A minibinder for a mosquito DUF4806 protein, mutation by mutation

We start with a helical minibinder of 89 residues, set against a DUF4806 domain-containing protein from Aedes albopictus. Its first and fourth helices rest on a helical stretch of the target, while its second helix and the following loop run along a neighbouring patch.

The target sequence: MGDHRNIPTHIRRLFSDRSLENYTYHGVNNPQYPRKAMKDYDIFTNCLLVAWEDDGITADELRMSLIKATQKAKQHLSSARYYKRYREQLLEKRKASWKSKKFISE

The starting binder: MSKLDKLIDRLAESAENHPEQFKDLEFADDTDEKELAEIKEKMKSGEIKPSLEKALEIIVKSAKKGAKEEGMNPAEYLLKKLKKAKSAQ

The predicted pose of the binder on its target:
Amino acid sequence: MGDHRNIPTHIRRLFSDRSLENYTYHGVNNPQYPRKAMKDYDIFTNCLLVAWEDDGITADELRMSLIKATQKAKQHLSSARYYKRYREQLLEKRKASWKSKKFISE
Amino acid sequence: MSKLDKLIDRLAESAENHPEQFKDLEFADDTDEKELAEIKEKMKSGEIKPSLEKALEIIVKSAKKGAKEEGMNPAEYLLKKLKKAKSAQ
């Protein structure tokens, strides 16, 4: 329970979900789907600690908040891709139904 | 040195020493320009005293907006503005 102040939400206000999607905290060395390591980026580690210094946030609590922020970003983009495909399927069904109705009414 | 000055100095150091890390990042960009301007004005007048995390949000979003307007990388814009602010001392 390391999130006292909605830090993951604030992180997502700083960085786009598309950018955060490309990261994990430790990184992933997969040539097909690489993930950059947040722990190696000065802005994620040192600059953010300064930003929350007065709240007493530890490096470990910030680490957990970064992990949650990337998870939320990935979940959001995954949902968006799913609903985009679902909407496209509905449009194809409506186009097929419209063609059937046009054919019958002639 | 104020805590805001410490944050600004740390960001400038990061942008100077690690500009490639800033090129890889896309800052969030759906800020209402009126809201941003209002918060900046309230901070200057002393009406509000922002937390450091709010100050960071304002700095980053202002840099994205300014960099877009000047057609430059946000890291380059941020470093330019922070160096100018320091030299005005």
């Amino acid at each position: 329970m390391g999130d006292h102040r909605n830090i993951p939400t604030h992180i997502r206000r700083l960085f786009s979900d598309r950018s955060l999607e490309n990261y994990t905290y430790h990184g992933v060395n997969n040539p097909q789907y690489p993930r950059k390591a947040m722990k190696d980026y000065d802005i994620f580690t040192n600059c953010l600690l300064v930003a929350w210094e007065d709240d007493g946030i530890t490096a470990d609590e910030l680490r957990m908040s970064l992990i949650k922020a990337t998870q939320k970003a990935k979940q959001h983009l995954s949902s968006a891709r799913y609903y985009k495909r679902y909407r496209e399927q509905l449009l194809e069904k409506r186009k097929a139904s419209w063609k059937s109705k046009k054919f019958i009414s002639e | 040195m104020s805590k805001l000055d410490k944050l600004i100095d740390r960001l400038a150091e990061s942008a100077e020493n690690h500009p490639e890390q800033f090129k890889d990042l896309e800052f969030a960009d759906d800020t209402d320009e009126k809201e941003l301007a209002e918060i900046k004005e309230k901070m200057k007048s002393g009406e509000i005293k922002p937390s450091l995390e709010k100050a960071l949000e304002i700095i980053v979003k202002s840099a994205k907006k300014g960099a877009k307007e000047e057609g430059m990388n946000p890291a380059e814009y941020l470093l330019k503005k922070l160096k100018k602010a320091k030299s005005a001392q």

Every structure and outcome here comes from comparing computed predictions, and nothing has been measured. Each trial mutates the parent sequence, meaning the best design so far, and is judged against it.

Trial 1 changes the binder's S to L at position 14, Q to K at 21 and E to M at 53. S14 and Q21 hydrogen-bond to target D42, and E53 touches target A51 and W52. With these mutations applied, contact with the target should weaken. The model cannot place the variant reliably, perhaps because polar bonds around D42 are lost.

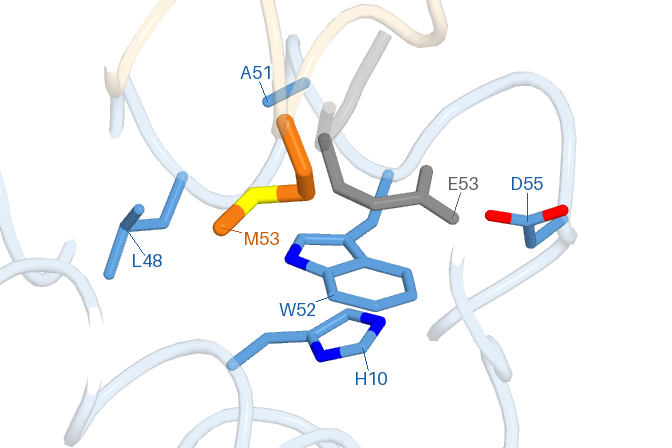
E to M at position 53 near target A51, W52 and D55, with the old side chain gray, the new one orange and target residues blue. Here and below, any dashes link polar atoms that lie close in one sampled model; only those that persist from model to model count as bonds in the text.

Trial 2 takes R to A at position 10 and A to Y at 28. Binder R10 forms a salt bridge with target D42, and A28 lies against target R13, L14 and F15. Predicted binding weakens, and the pose becomes uncertain. Alanine has neither arginine's charge nor its reach, though either mutation could be responsible.

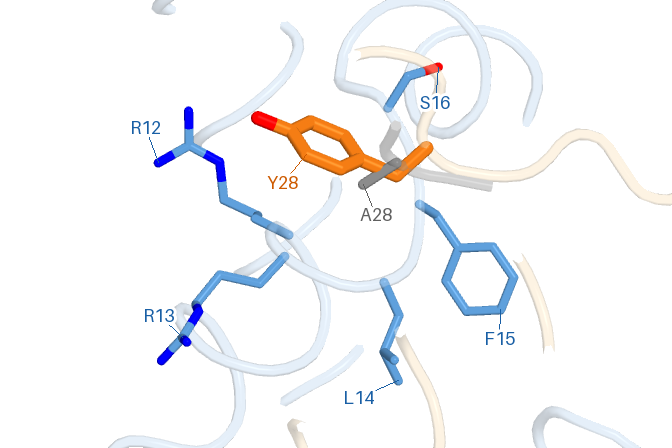
A to Y at position 28 beside target R13, L14 and F15.

Trial 3 brings E to I at position 26, A to G at 28 and E to Q at 57. Binder E26 bonds to target S16, R18 and S19, while A28 and E57 touch target L14. When you put these in, expected affinity falls, with no dependable pose. Isoleucine cannot make side-chain hydrogen bonds, and glycine may loosen the loop.

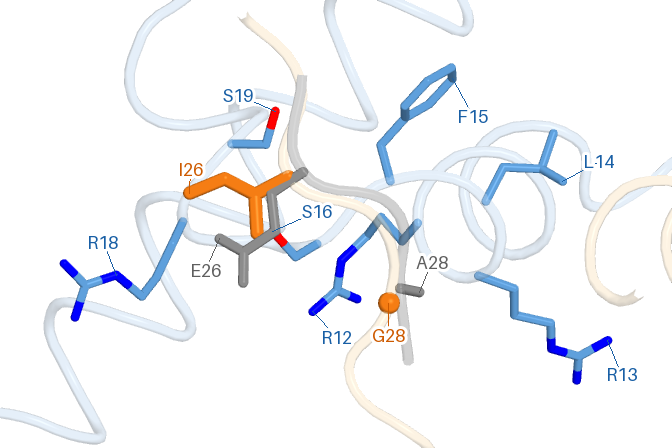
E to I at position 26 and A to G at 28, along target L14, S16, R18 and S19.

Trial 4 makes K to R at position 3 and L to M at 56. Binder K3 pairs with target D54, and L56 touches target L14 and A51. The predicted outcome, compared with the parent sequence, is a gain. R3 keeps the salt bridge, while M56 also reaches target I43 and L48. Flexible methionine may fit this hydrophobic patch better, though the two mutations share the credit. Both carry forward.

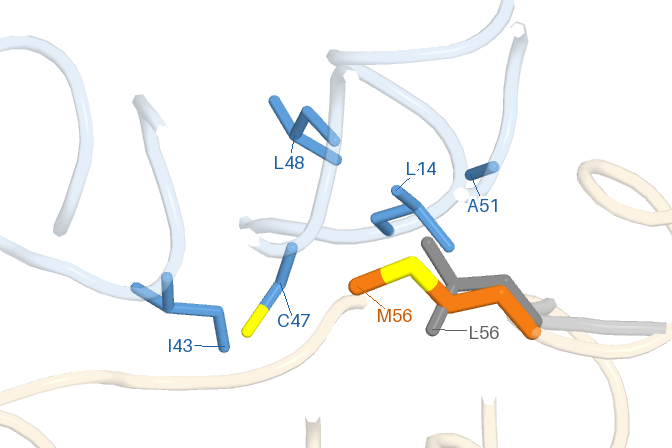
L to M at position 56 among target L14, I43, L48 and A51.

Trial 5 introduces L to Y at position 11 and D to E at 24. Binder L11 rests on target C47, and D24 pairs with target K36. Predicted affinity for the target: much worse. No convincing pose emerges. Tyrosine may crowd C47, or the longer acid may misalign the salt bridge.

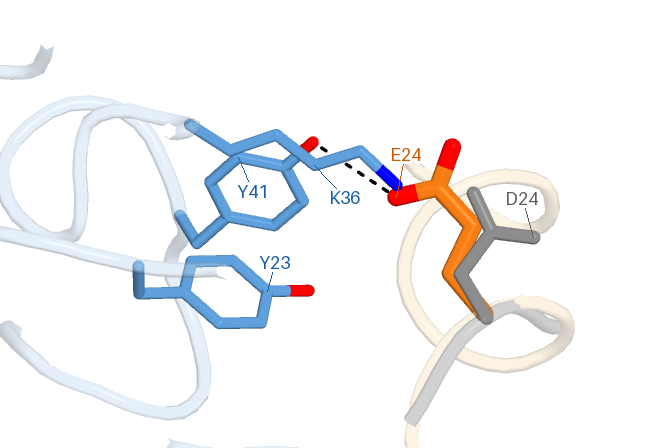
D to E at position 24 near target Y23, K36 and Y41.

Trial 6 has L to P at position 7 and L to M at 52, where the binder's leucines touch target V50 and A51 respectively. With the pair applied, binding is expected to weaken, and the placement is unreliable. Proline, which interrupts helical hydrogen bonding, is the natural suspect within the first helix.

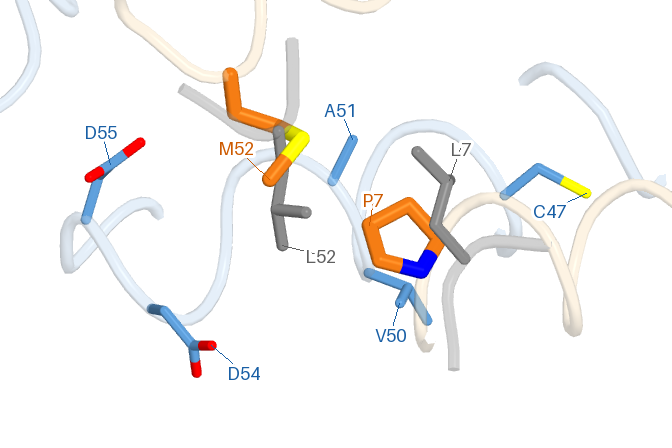
L to P at position 7 and L to M at 52, near target V50 and A51.

Trial 7 takes R to K at position 10 and F to Y at 27. In this parent, binder R10 lies along target N46, C47 and V50, and F27 meets target F15. Predicted binding weakens sharply, leaving no trustworthy pose. Lysine may fit less well than arginine, or the added hydroxyl may be unwelcome beside F15.

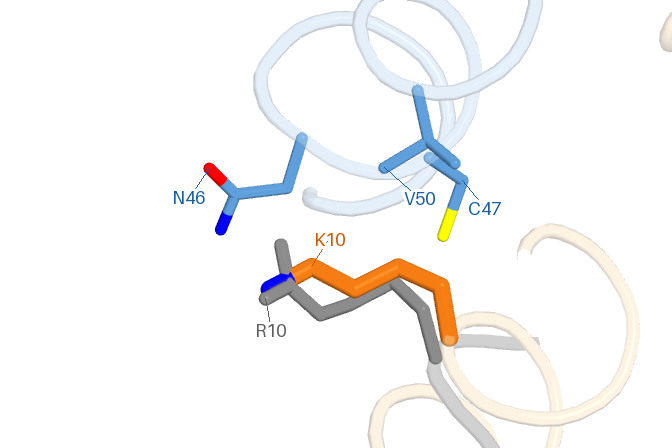
R to K at position 10 facing target N46, C47 and V50.

Trial 8 combines K to V at position 6, E to Q at 26 and F to I at 27. Binder K6 pairs with target E53, E26 bonds to target S16 and S19, and F27 touches target F15. Put these in, and computed affinity falls steeply, with the pose unresolved. Valine forfeits a salt bridge, and the loop mutations may add to the cost.

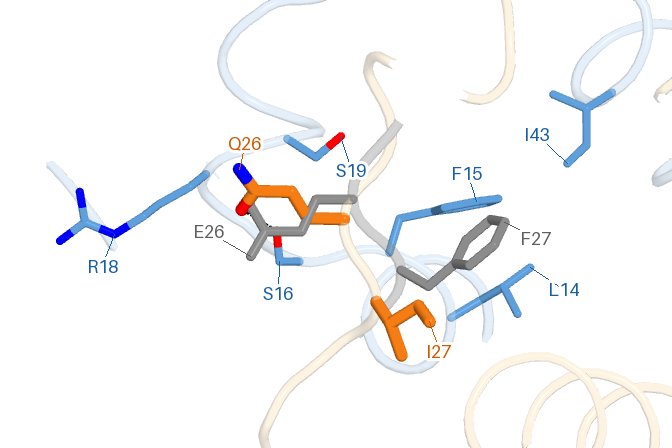
E to Q at position 26 and F to I at 27, near target F15, S16 and S19.

Trial 9 makes L to F at position 7 and L to I at 52, the binder sites touching target V50 and A51. Against the parent sequence, the predicted outcome is a gain. F7 now covers target C47 and A51, and I52 stays on A51. Binder R3 shifts its salt bridge to target D55, and K6 takes up target D54. The broad ring plausibly suits these small target side chains, although it is not tested alone. Both mutations are kept.

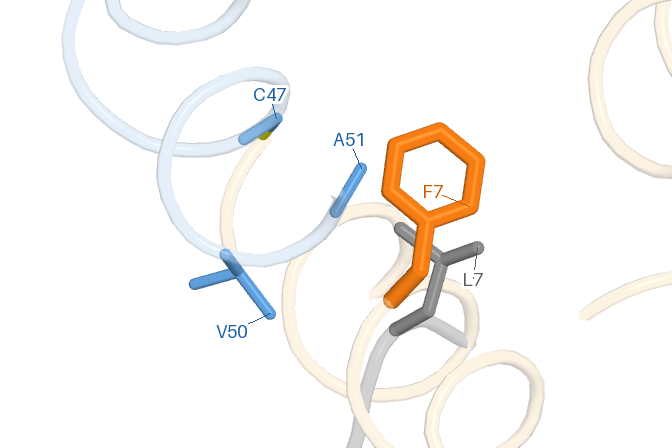
L to F at position 7 over target C47, V50 and A51.

Trial 10 brings R to L at position 3 and Q to E at 21. Binder R3 bonds to target D55 and the A51 backbone, and Q21 to the backbone of target D40 and D42. Predicted affinity: far lower. L3 merely touches target D54, and K6 loses its salt bridge there. E21 bonds to the backbone of target D42 and I43. Removing a positive charge and adding a negative one probably suits this acidic surface poorly.

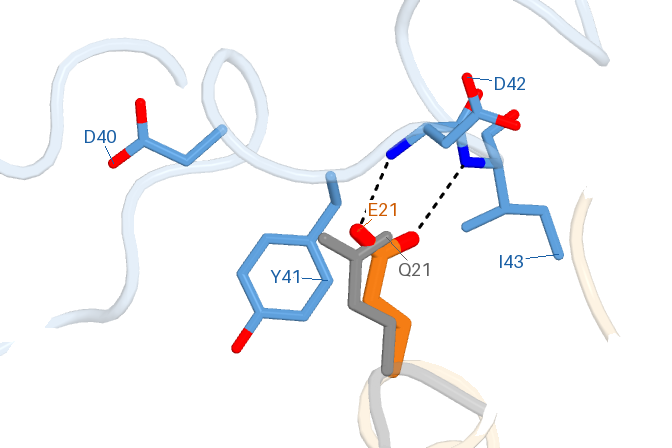
Q to E at position 21 beside target D40, Y41, D42 and I43.

Trial 11 changes L to V at position 25, E to L at 26 and E to K at 53. Binder L25 contacts target F15, I43 and F44, E26 lies along target S16 and S19, and E53 hydrogen-bonds to target W52 near the like-charged D55. With all three applied, binding should weaken greatly. The pose is uncertain. Any benefit from reversing that charge may be outweighed by shortening L25 or losing polar contacts.

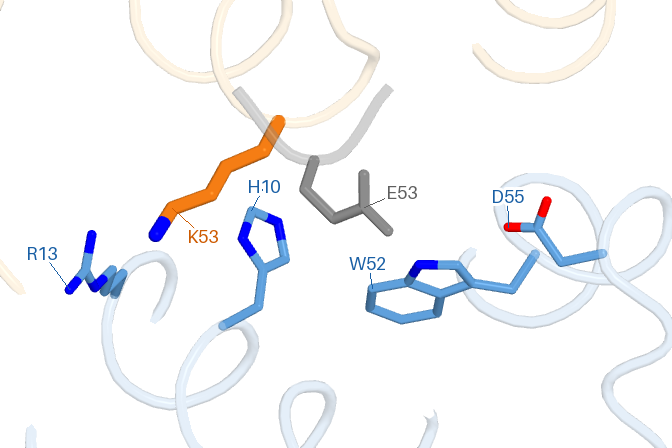
E to K at position 53, laid onto the earlier design's pose, near target H10, W52 and D55.

Trial 12 pairs A to Y at position 28 with E to A at 69. Binder A28 touches target R13, L14 and F15, while E69 has no steady contact. Predicted binding weakens. Yet Y28 keeps the same partners and the backbone bond to L14, and A69 gains none, so the contacts do not explain the loss.

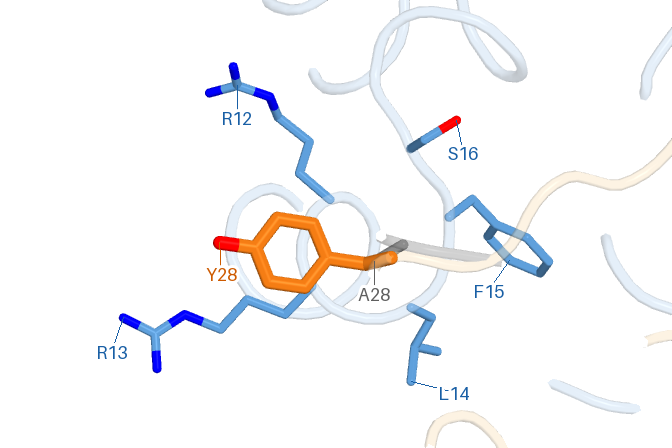
A to Y at position 28 alongside target R13, L14 and F15.

Trial 13 introduces F to Y at position 22 and L to Q at 25. Binder F22 rests on target I43, and L25 on target F15, I43 and F44. When you put these in, expected affinity drops a long way, and no reliable pose remains. Both add polar groups to a patch that appears to prefer hydrocarbon.

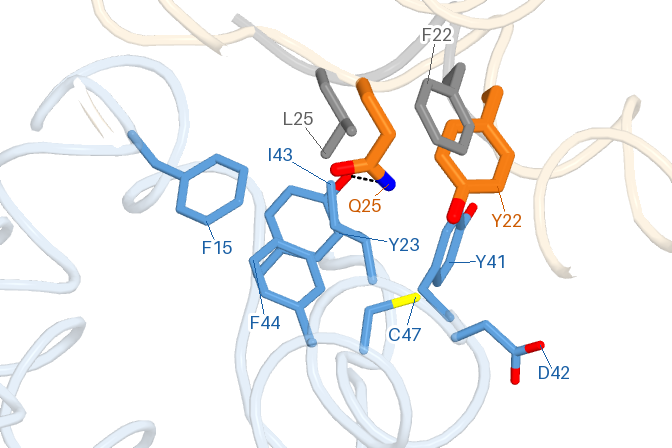
L to Q at position 25 and F to Y at 22, by target F15, I43 and F44.

Trial 14 takes R to Y at position 10, A to L at 28 and I to Y at 52. These binder sites contact target D42, L14 and A51 respectively, among others. The predicted outcome is a large loss, with the binder's placement in doubt. The salt bridge to D42 cannot survive, and added bulk may also interfere.

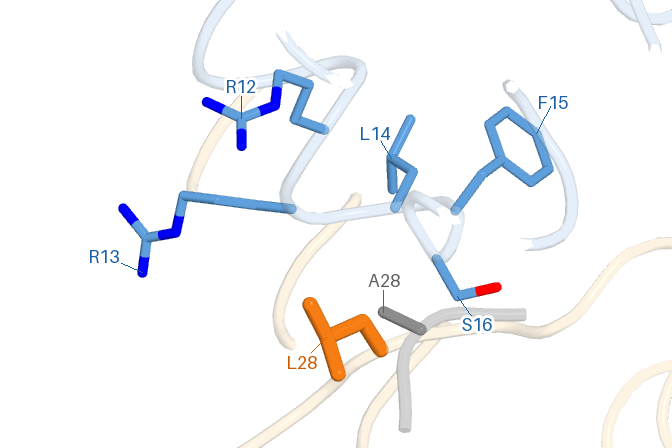
A to L at position 28 near target R13, L14 and F15.

Trial 15 makes F to N at position 27 and M to Y at 56. Binder F27 meets target F15, and M56 touches target L14, A51 and W52. Predicted affinity: greatly reduced, without a settled pose. Asparagine gives up hydrophobic surface, and rigid tyrosine may not fit where methionine bends.

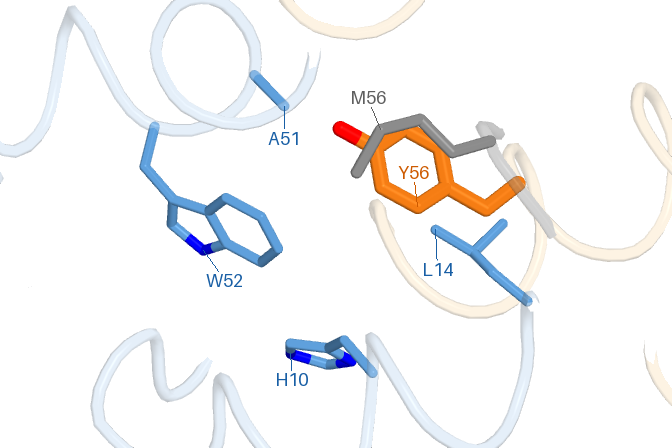
M to Y at position 56 among target L14, A51 and W52.

Trial 16 has R to L at position 10 and E to Y at 26. Binder R10 pairs with target D42, and E26 follows target S16 and S19. With these applied, binding should weaken markedly. The pose is again unreliable. Every replacement at either site has accompanied a loss, suggesting that both residues matter, though neither is mutated alone.

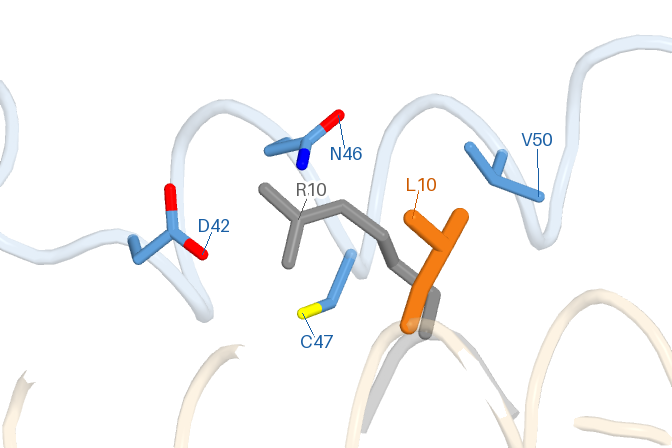
R to L at position 10 near target D42, N46, C47 and V50.

Trial 17 brings D to N at position 9 and I to L at 39, binder sites with no steady target contact. Predicted binding improves. Neither new residue makes a steady contact either, so any explanation is indirect, perhaps involving the binder's fold or its reduced negative charge. Both join the parent sequence.

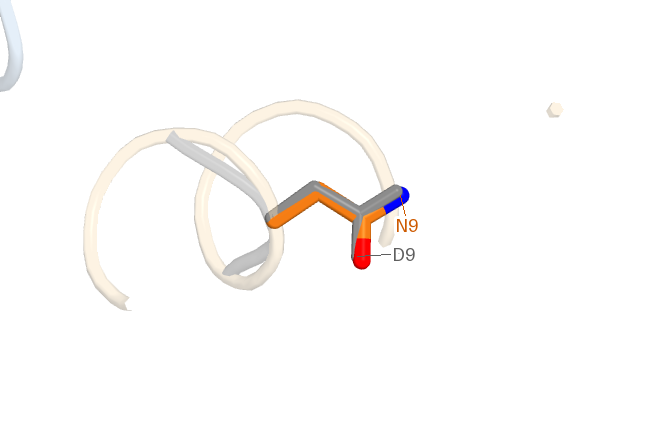
D to N at position 9, with no target residue close enough to draw.

Trial 18 combines F to L at position 27, A to Y at 28 and A to M at 75. Binder F27 touches target F15, A28 touches target R13, L14 and F15, and A75 has no steady partner. Put these in, and predicted affinity rises. L27 only grazes the target, Y28 keeps R13 and L14, and M75 now reaches F15. Binder L25 regains target Y23, though M56 loses target L14 and A51. Since Y28 also appeared in two losses, the gain may reflect a joint repacking around F15. All three are kept.

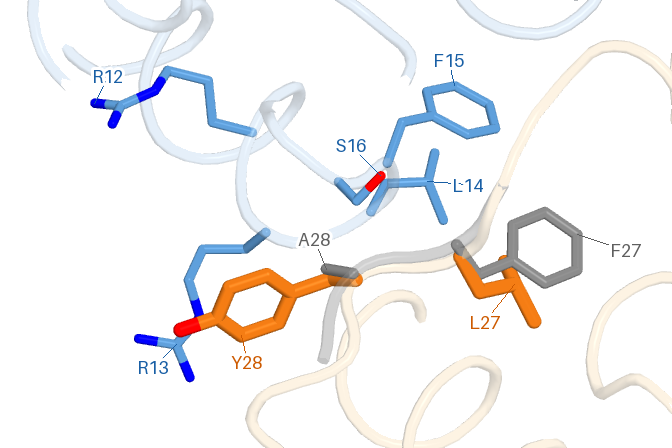
A to Y at position 28 and F to L at 27, along target R13, L14, F15 and S16.

That variant is the best overall, with a confidently modelled interface and predicted binding far better than at the start.

Its sequence: MSRLDKFINRLAESAENHPEQFKDLELYDDTDEKELAELKEKMKSGEIKPSIEKAMEIIVKSAKKGAKEEGMNPMEYLLKKLKKAKSAQ

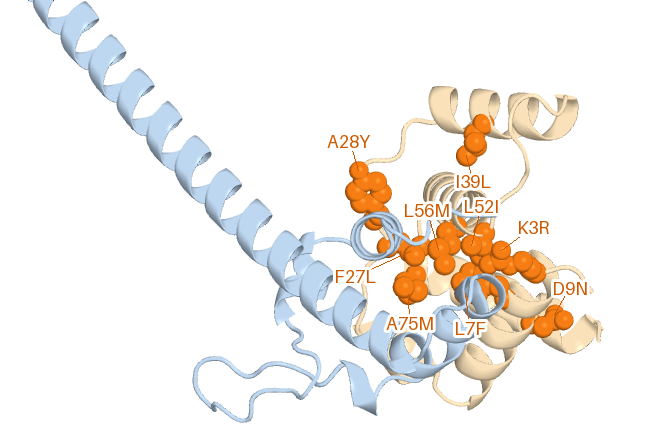
The whole final complex, target pale blue and binder pale orange, with side chains that differ from the start as orange spheres.

So what does this target want? Remembering that mutations always came in groups, the predictions favor positive side chains at binder positions 3, 6 and 10, facing target D55, D54 and D42, with arginine at 3 and 10. They favor keeping binder S14 and Q21 for hydrogen bonds around target D42, D24 for target K36, and E26 in a loop whose backbone bonds to target L14 and S16.

They also favor hydrophobic cover: binder F7, L11, I52 and M56 over target C47, A51 and W52, and binder F22, L25 and M75 over target I43, F44 and F15, with L27 and Y28 accepted in the company of M75. They argue against proline in the first helix, polar groups at binder positions 22, 25 and 27, tyrosine at 11, 52 or 56, and giving up positive charge opposite the target's acids.